# Fitting a minibinder to CoxG, one change after another

A phenylalanine on one of the target's helices is the most conspicuous residue of this site, where leucine-rich helical turns meet strands and loops. The target is CoxG, a bacterial protein associated with carbon monoxide dehydrogenase. Every structure and effect on binding described here is computed rather than measured.

Target sequence: MEMNGSQHIQAAQAIVWKALLDPAVLKDCVPGCQELTGTTETGFEATVVQRVGPVKATFKGTVTLDQLNEPVGLVLQGEGKGGAAGFAKGNARVTLTPSEEGTVLVYQVEAHIGGKLAQLGSRLIDGFAKKMADDFFQRFKTAVENRPVEA

The starting binder, 72 residues long: SREEVEREIREHTARLYELIDRLRNREGDEDALMKEFAVIFVSLANLMDENRVPGANEFLDRILKDYREALQ

Computed backbone of the complex, before any changes:
């Protein structure tokens, strides 16, 4: 499975970079995110709620920003804990390239699972990781393109 | 509350076994059922961990065993 994607964002690279570090923007990029607490420097804790069939599923995890290379790229790292069941970890390596009409954002995704969760199948986990990244960066594009210009 | 946690565990568990039954009977879209199972399974595991529910390891192992048998 190819684990990459891209977005063309109609905003200057500096604006896109600033948005990647903005907690309010990041919270809007996570579907179902009810709470995002923490800082860019220390990382964030996220609480996500999704209705899956008749069940209200609640997830907690962490998001950290790593390997910052302003204004060119960074790594977004996520971890969800399953307690006795194990863990799921994912990262998205983000690269920004300027264009005449804005910025091209490219992301490459990796996912790793451990413990009992591995019995759910790596194909499923890779699919979840790819979809989460695609949804995240589509929301990111929308959020950045709809923001008022900050002085 | 303790009552709300116990109710959520029962609801998660009931849905997981409904999905196992559908997988066992080859009813519906296998990939969609597997995805729903995975999401609810992780949610259940987190719920039990956060509330320090005794016996969580054995309980989750049993559910996974039934799930994997349904896929065979």
């Amino acid at each position: 499975m190819e684990m990459n994607g891209s977005q063309h964002i109609q905003a200057a690279q500096a604006i896109v970079w600033k948005a990647l570090l903005d907690p309010a923007v990041l919270k809007d990029c996570v579907p179902g995110c009810q709470e995002l607490t923490g800082t860019t420097e220390t990382g964030f804790e996220a609480t996500v709620v999704q209705r899956v069939g008749p069940v209200k599923a609640t997830f907690k995890g962490t998001v950290t920003l790593d390997q910052l290379n302003e204004p060119v790229g960074l790594v977004l790292q996520g971890e969800g804990k399953g307690g006795a069941a194990g863990f799921a970890k994912g990262n998205a390596r983000v690269t920004l390239t300027p264009s005449e009409e804005g910025t091209v954002l490219v992301y490459q995704v990796e996912a790793h699972i451990g413990g009992k969760l591995a019995q759910l199948g790596s194909r499923l986990i890779d699919g979840f990781a790819k979809k989460m990244a695609d949804d995240f960066f589509q929301r990111f594009k929308t959020a950045v393109e709809n923001r008022p210009v900050e002085a | 509350s303790r009552e709300e946690v116990e109710r959520e565990i029962r609801e998660h568990t009931a849905r997981l076994y409904e999905l196992i039954d559908r997988l066992r009977n080859r009813e519906g879209d296998e990939d969609a059922l597997m995805k729903e199972f995975a999401v609810i399974f992780v949610s259940l595991a987190n719920l039990m961990d956060e509330n320090r529910v005794p016996g969580a390891n054995e309980f989750l192992d049993r559910i996974l065993k039934d799930y994997r048998e349904a896929l065979q």

At the start, the binder's second helix makes most of the contacts, its third lies against target Lys116 and Gln119, and its first reaches target Pro54 and Val55. Each trial changes the working design, meaning the best binder so far. Changed residues always belong to the binder.

## His12Asn and Arg15Ile

In the first helix, His12 rests on target Val55, and Arg15 on Pro54 and Val55. With both changed, predicted binding is about the same, so neither is kept. Ile15 still touches Pro54, while Asn12 only grazes Val55, suggesting that these contacts count for little.

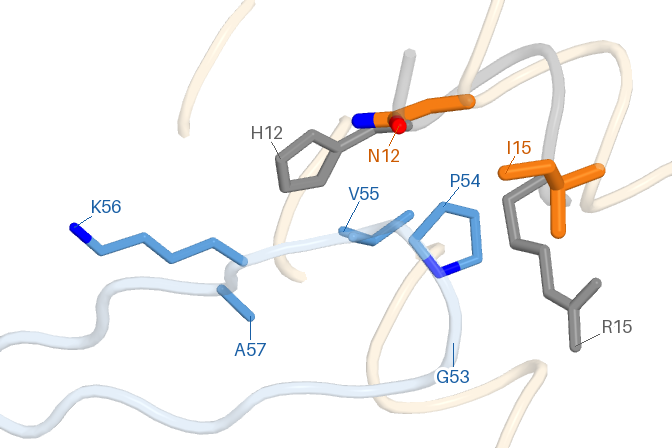
His12Asn and Arg15Ile near Pro54 and Val55, with old side chains gray, new ones orange and target residues blue. Here and below, any dashes link polar atoms that lie close in one sampled model; only those that persist from model to model count as bonds in the text.

## Glu50Tyr

Glu50, in the second helix, lies against target Lys60. Tyrosine is predicted to give stronger binding, and it joins the working design. Tyr50 has no steady target contact, so direct interactions don't explain the gain. Elsewhere, binder Phe41 picks up target Lys116 and binder Val42 picks up Ala57, so the benefit may be indirect.

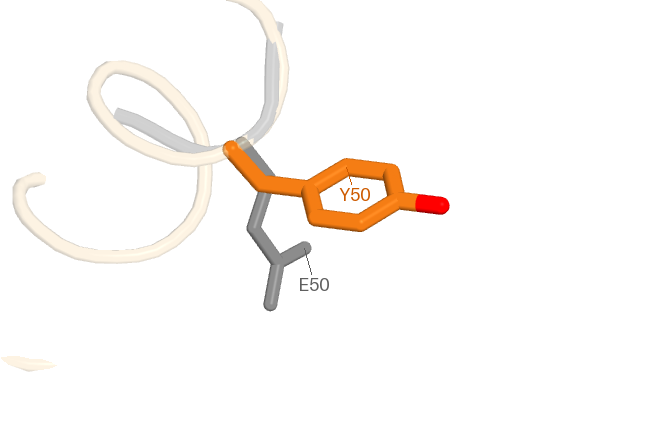
Glu50Tyr, with no target residue close enough to be drawn.

## Asp31Ile and Ala38Ile

Also in the second helix, Asp31 forms a salt bridge with target Arg123, and Ala38 hardly reaches Leu120 and Leu124. With two isoleucines, recognition is predicted to improve, and both are carried forward. Ile31 meets target Gly127, Phe128 and Lys131, while Ile38 meets Leu120 and Phe128. Binder Met34 gains Leu124 and Phe128 too. Covering this greasy patch probably outweighs Asp31's salt bridge, though the credit belongs to the pair.

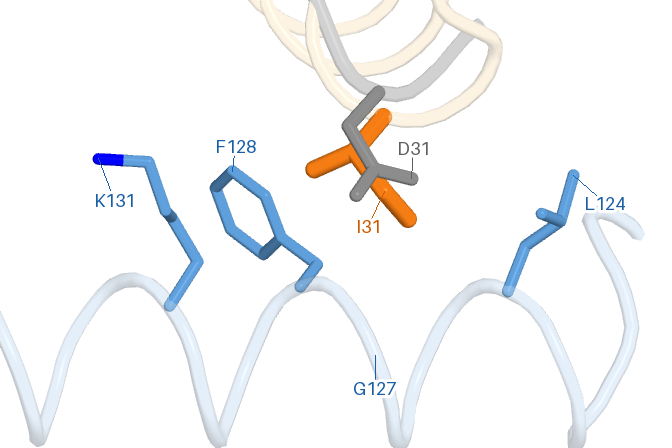
Asp31Ile beside target Leu124, Gly127, Phe128 and Lys131.

## Lys35Tyr

Lys35, midway between those isoleucines, leans on target Phe128. Modelled binding with tyrosine is on par with the working design, so lysine stays. Tyr35 keeps Phe128 and adds packing and a hydrogen bond with target Gln50. That bond may merely replace one to water.

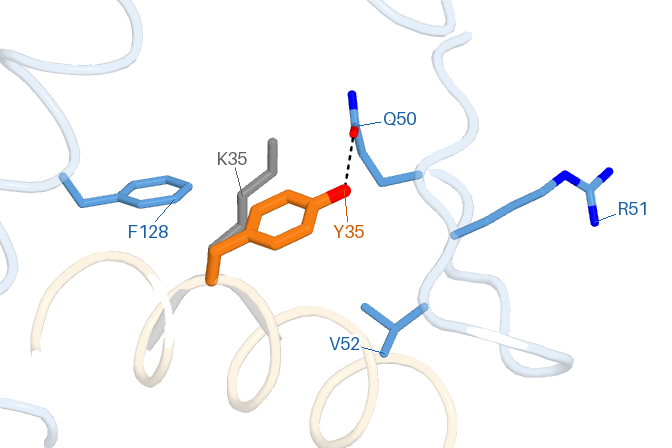
Lys35Tyr with target Gln50, Arg51, Val52 and Phe128.

## Leu64Phe

Leu64, in the third helix, sits against target Lys116 and Gln119. Given phenylalanine, expected binding is diminished, and the change is dropped. The ring adds target Leu120, but binder Phe37 loses that same residue and binder Ile31 loses Phe128. The extra bulk seems to displace existing packing.

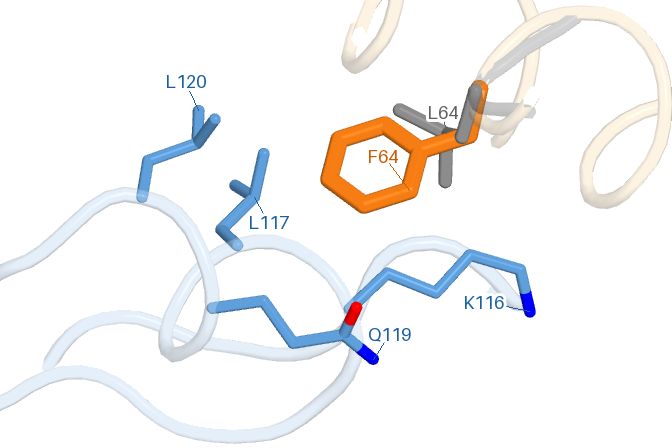
Leu64Phe among target Lys116, Leu117, Gln119 and Leu120.

## Ile38Ala and Tyr50Glu

These changes restore two starting residues: Ile38 touches target Leu120 and Phe128, while Tyr50 has no steady partner. The reverted interface is predicted to be worse, so both changes are discarded. Ala38 scarcely reaches the target's leucines, Glu50 finds no lasting contact, and binder Ile31 loses Gly127 and Phe128. A gap at position 38 is a plausible cause, but the reversal at 50 could also contribute.

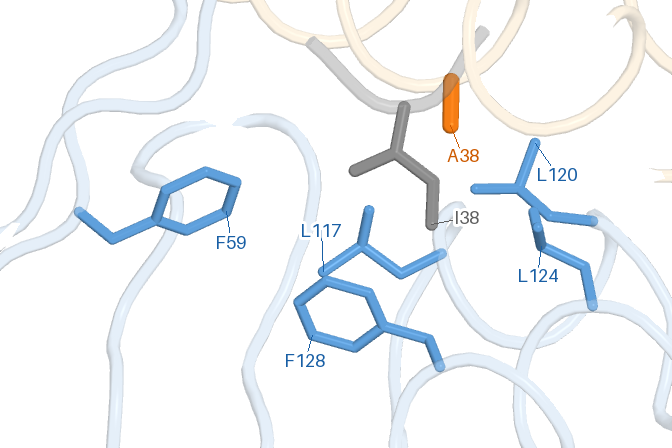
Ile38Ala facing target Phe59, Leu117, Leu120, Leu124 and Phe128.

## Phe41Asp

Phe41, in the second helix, nestles against target Ala85, Lys116 and Leu117. Aspartate is predicted to give much weaker binding, so phenylalanine remains. The variant cannot be placed on the target with confidence, leaving no contacts to interpret. Presumably, losing the ring and putting a charge beside nonpolar side chains costs more than nearby Lys116 can repay.

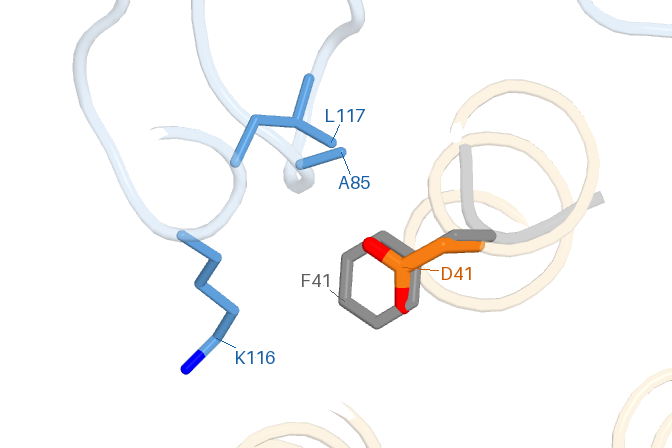
Phe41Asp laid onto the earlier pose, beside target Ala85, Lys116 and Leu117.

## Lys35Asn

Back at Lys35, the partner is target Phe128. With asparagine, recognition is predicted to continue essentially unaltered, and the change is not adopted. Asn35 still touches the ring. Since lysine, tyrosine and asparagine fare alike, this position appears to need neither charge nor a particular size.

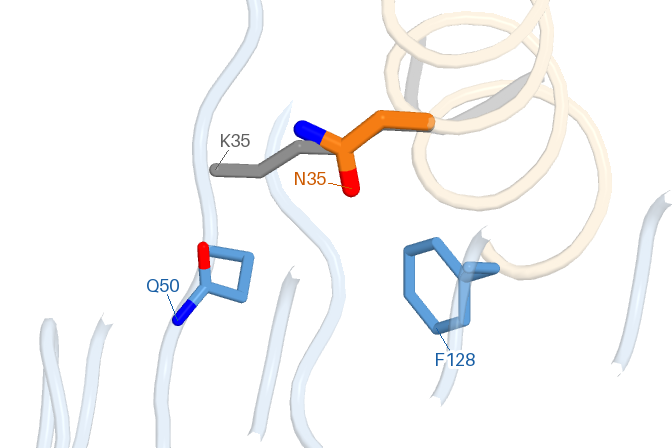
Lys35Asn near target Gln50 and Phe128.

## Arg68Tyr

Arg68, in the third helix, lies along target Gln119 and hydrogen-bonds to it. Predicted binding with tyrosine is worse than the working design's, so arginine stays. Tyr68 bonds to the backbone of Gln119 and Leu120, but the binder shifts, and its Glu30 loses a salt bridge with target Arg123 and contact with Leu124. The rigid ring may make its bonds at the expense of the wider fit.

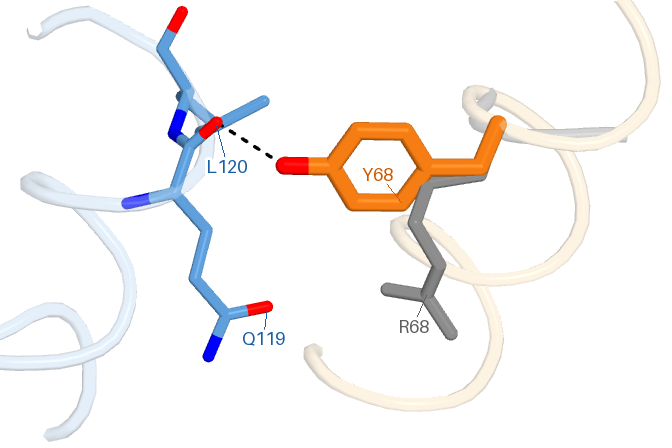
Arg68Tyr next to target Gln119 and Leu120.

## Tyr67Asn

Neighbouring Tyr67 rests on target Leu120. Given asparagine, expected binding is about unchanged, and the working design stands. Asn67 only brushes Leu120, while binder Arg68 gains a hydrogen bond to the Gln119 backbone. Either the tyrosine contributes little or that bond compensates.

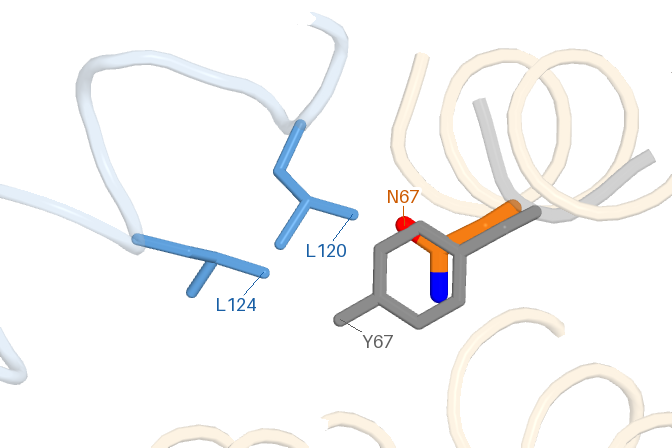
Tyr67Asn near target Leu120 and Leu124.

## Val39Ser

Val39, in the second helix, touches target Gln50, Arg51, Val52 and Lys56 on the strands. The modelled interface with serine is worse, and the change is set aside. Ser39 retains only Val52, and the binder shifts, breaking its Glu30 salt bridge with target Arg123. Valine's branched, nonpolar shape probably seats the helix in a way that small, polar serine cannot.

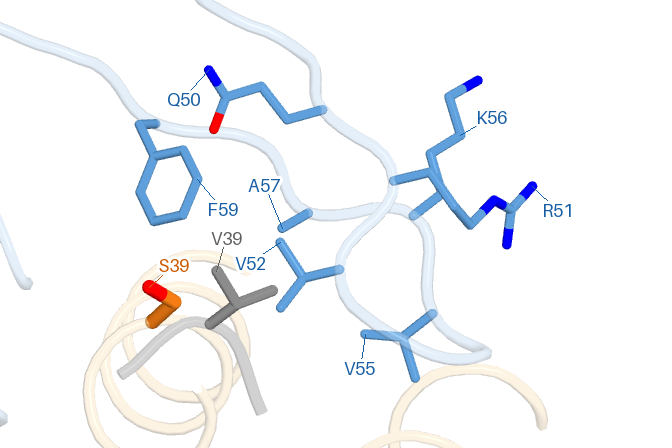
Val39Ser against the target stretch that includes Gln50, Arg51, Val52 and Lys56.

## Ile40Met and Ser43Ile

Further along, Ile40 contacts target Val52 and Val55, and Ser43 hydrogen-bonds to the Lys56 backbone. Together the changes are predicted to make binding neither stronger nor weaker, and neither is retained. Met40 keeps both valines, while Ile43 swaps the hydrogen bond for contact with target Ala57. This may be an even trade, though the two changes could also mask each other.

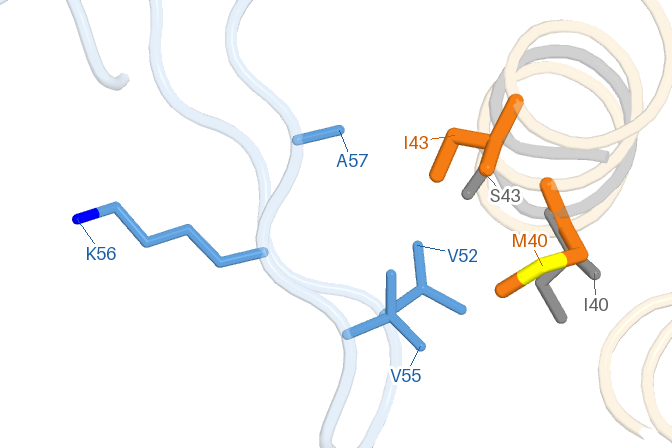
Ile40Met and Ser43Ile with target Val52, Val55, Lys56 and Ala57.

## Met34Val and Ile38Asp

Met34 spans target Leu120, Leu124, Ile125 and Phe128, and Ile38, one turn on, shares Leu120 and Phe128. With both replaced, recognition is predicted to deteriorate sharply, so the pair is rejected. Val34 reaches only Leu124. Asp38 touches Leu120 and bonds to the Gly121 backbone, but both positions lose Phe128 and the binder shifts. Shortening one side chain and charging the other probably spoils the hydrophobic patch, in shares this trial cannot separate.

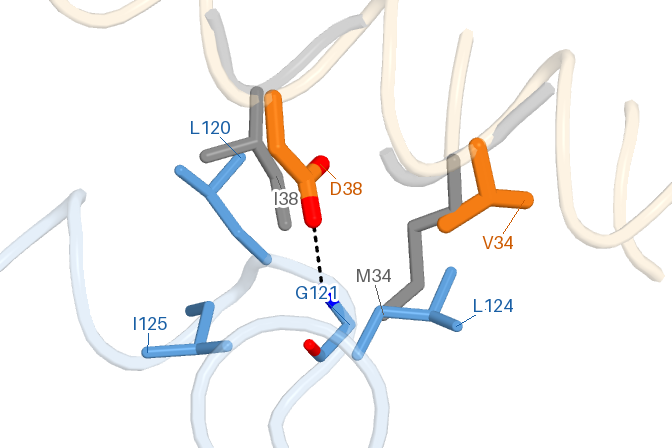
Met34Val and Ile38Asp beside target Leu120, Gly121, Leu124 and Ile125.

## Ile31Val and Leu71Trp

Ile31 covers target Gly127, Phe128 and Lys131, while Leu71, near the binder's end, touches Leu124. Modelled binding after both changes roughly matches the working design, which stays as it is. Val31 gives up Gly127, and Trp71 adds target Arg123 as binder Glu30 loses its salt bridge there. Gains and losses may cancel.

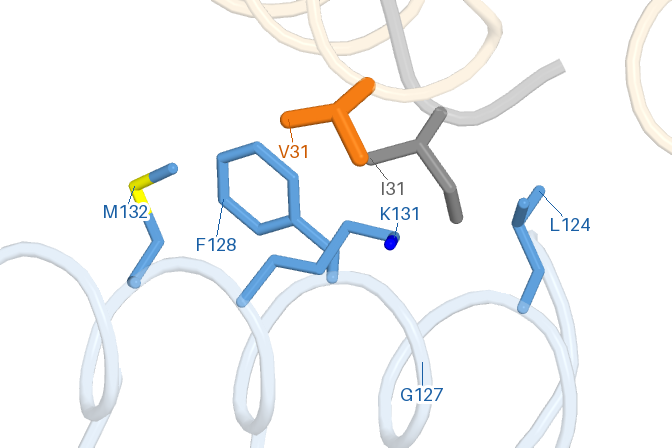
Ile31Val near target Leu124, Gly127, Phe128 and Lys131.

## Tyr67Trp

Tyr67's contact with target Leu120 is tested again. Given tryptophan, expected binding is improved, and the change enters the working design. Trp67 lies across both Leu120 and Leu124 and hydrogen-bonds to the Leu120 backbone. Since asparagine costs little here, the advantage probably lies in what tryptophan adds: a broader ring and a well-placed hydrogen-bond donor.

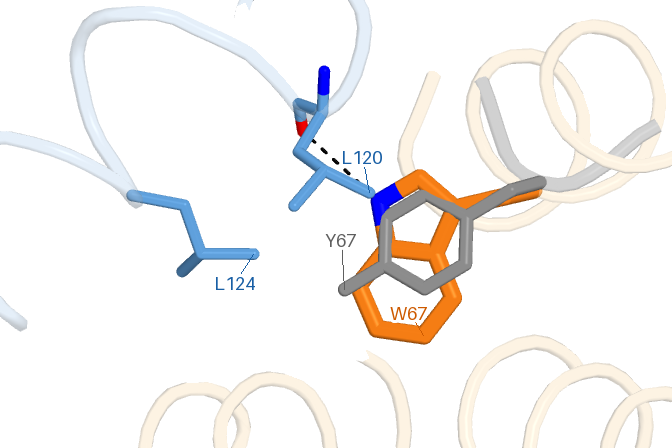
Tyr67Trp against target Leu120 and Leu124.

## Glu36Tyr and Arg68Glu

Glu36, in the second helix, touches target Val52, and Arg68 still hydrogen-bonds to Gln119. The interface with both changes is predicted to be worse, so neither is kept. Tyr36 preserves the Val52 contact, but Glu68 hardly reaches Gln119. Losing arginine's reach would fit the earlier result at 68, although Tyr36 may share the blame.

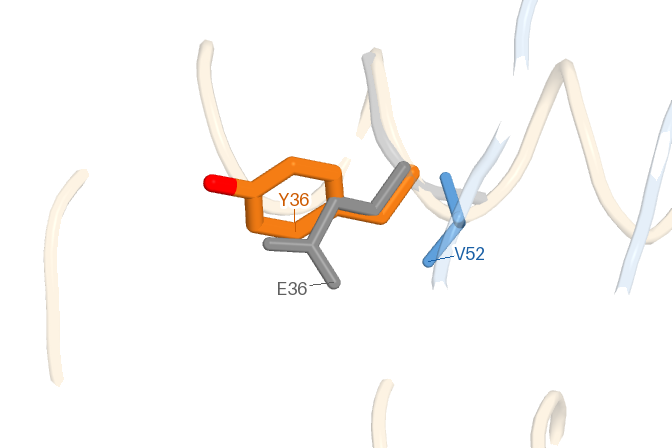
Glu36Tyr beside target Val52.

## The resulting design

The best design carries Asp31Ile, Ala38Ile, Glu50Tyr and Tyr67Trp. Its predicted binding is far better than the starting binder's, and its interface is modelled with confidence.

Final sequence: SREEVEREIREHTARLYELIDRLRNREGDEIALMKEFIVIFVSLANLMDYNRVPGANEFLDRILKDWREALQ

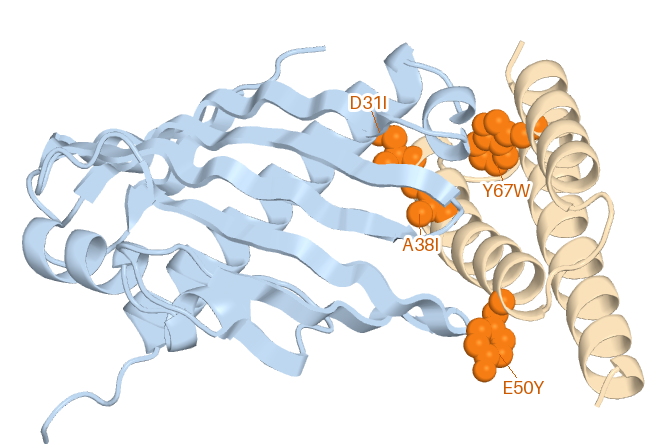
The final complex, with the target pale blue, the binder pale orange and the side chains that differ from the start as orange spheres.

## What this target wants from a binder

The predictions favor nonpolar cover over target Leu120, Leu124, Ile125 and Phe128. Binder Ile31, Met34 and Ile38 supply it, though they are only tested in paired changes, and Trp67 extends it while bonding to the target's backbone. They also favor phenylalanine at binder position 41 against target Ala85 and Leu117, and valine at 39 against the strands.

Along target Lys116 and Gln119, the preference is for leucine at binder position 64 and a long, flexible arginine at 68. Tyrosine at 50 is favored for reasons the contacts leave unclear. Position 35 looks tolerant, as do 12, 15, 40 and 43 in the pairs tried.

The predictions argue against aspartate in the nonpolar core, a small polar residue at 39, and the aromatic rings tried at 64 and 68. On this surface, a new contact or hydrogen bond is a poor bargain if it disturbs the surrounding packing.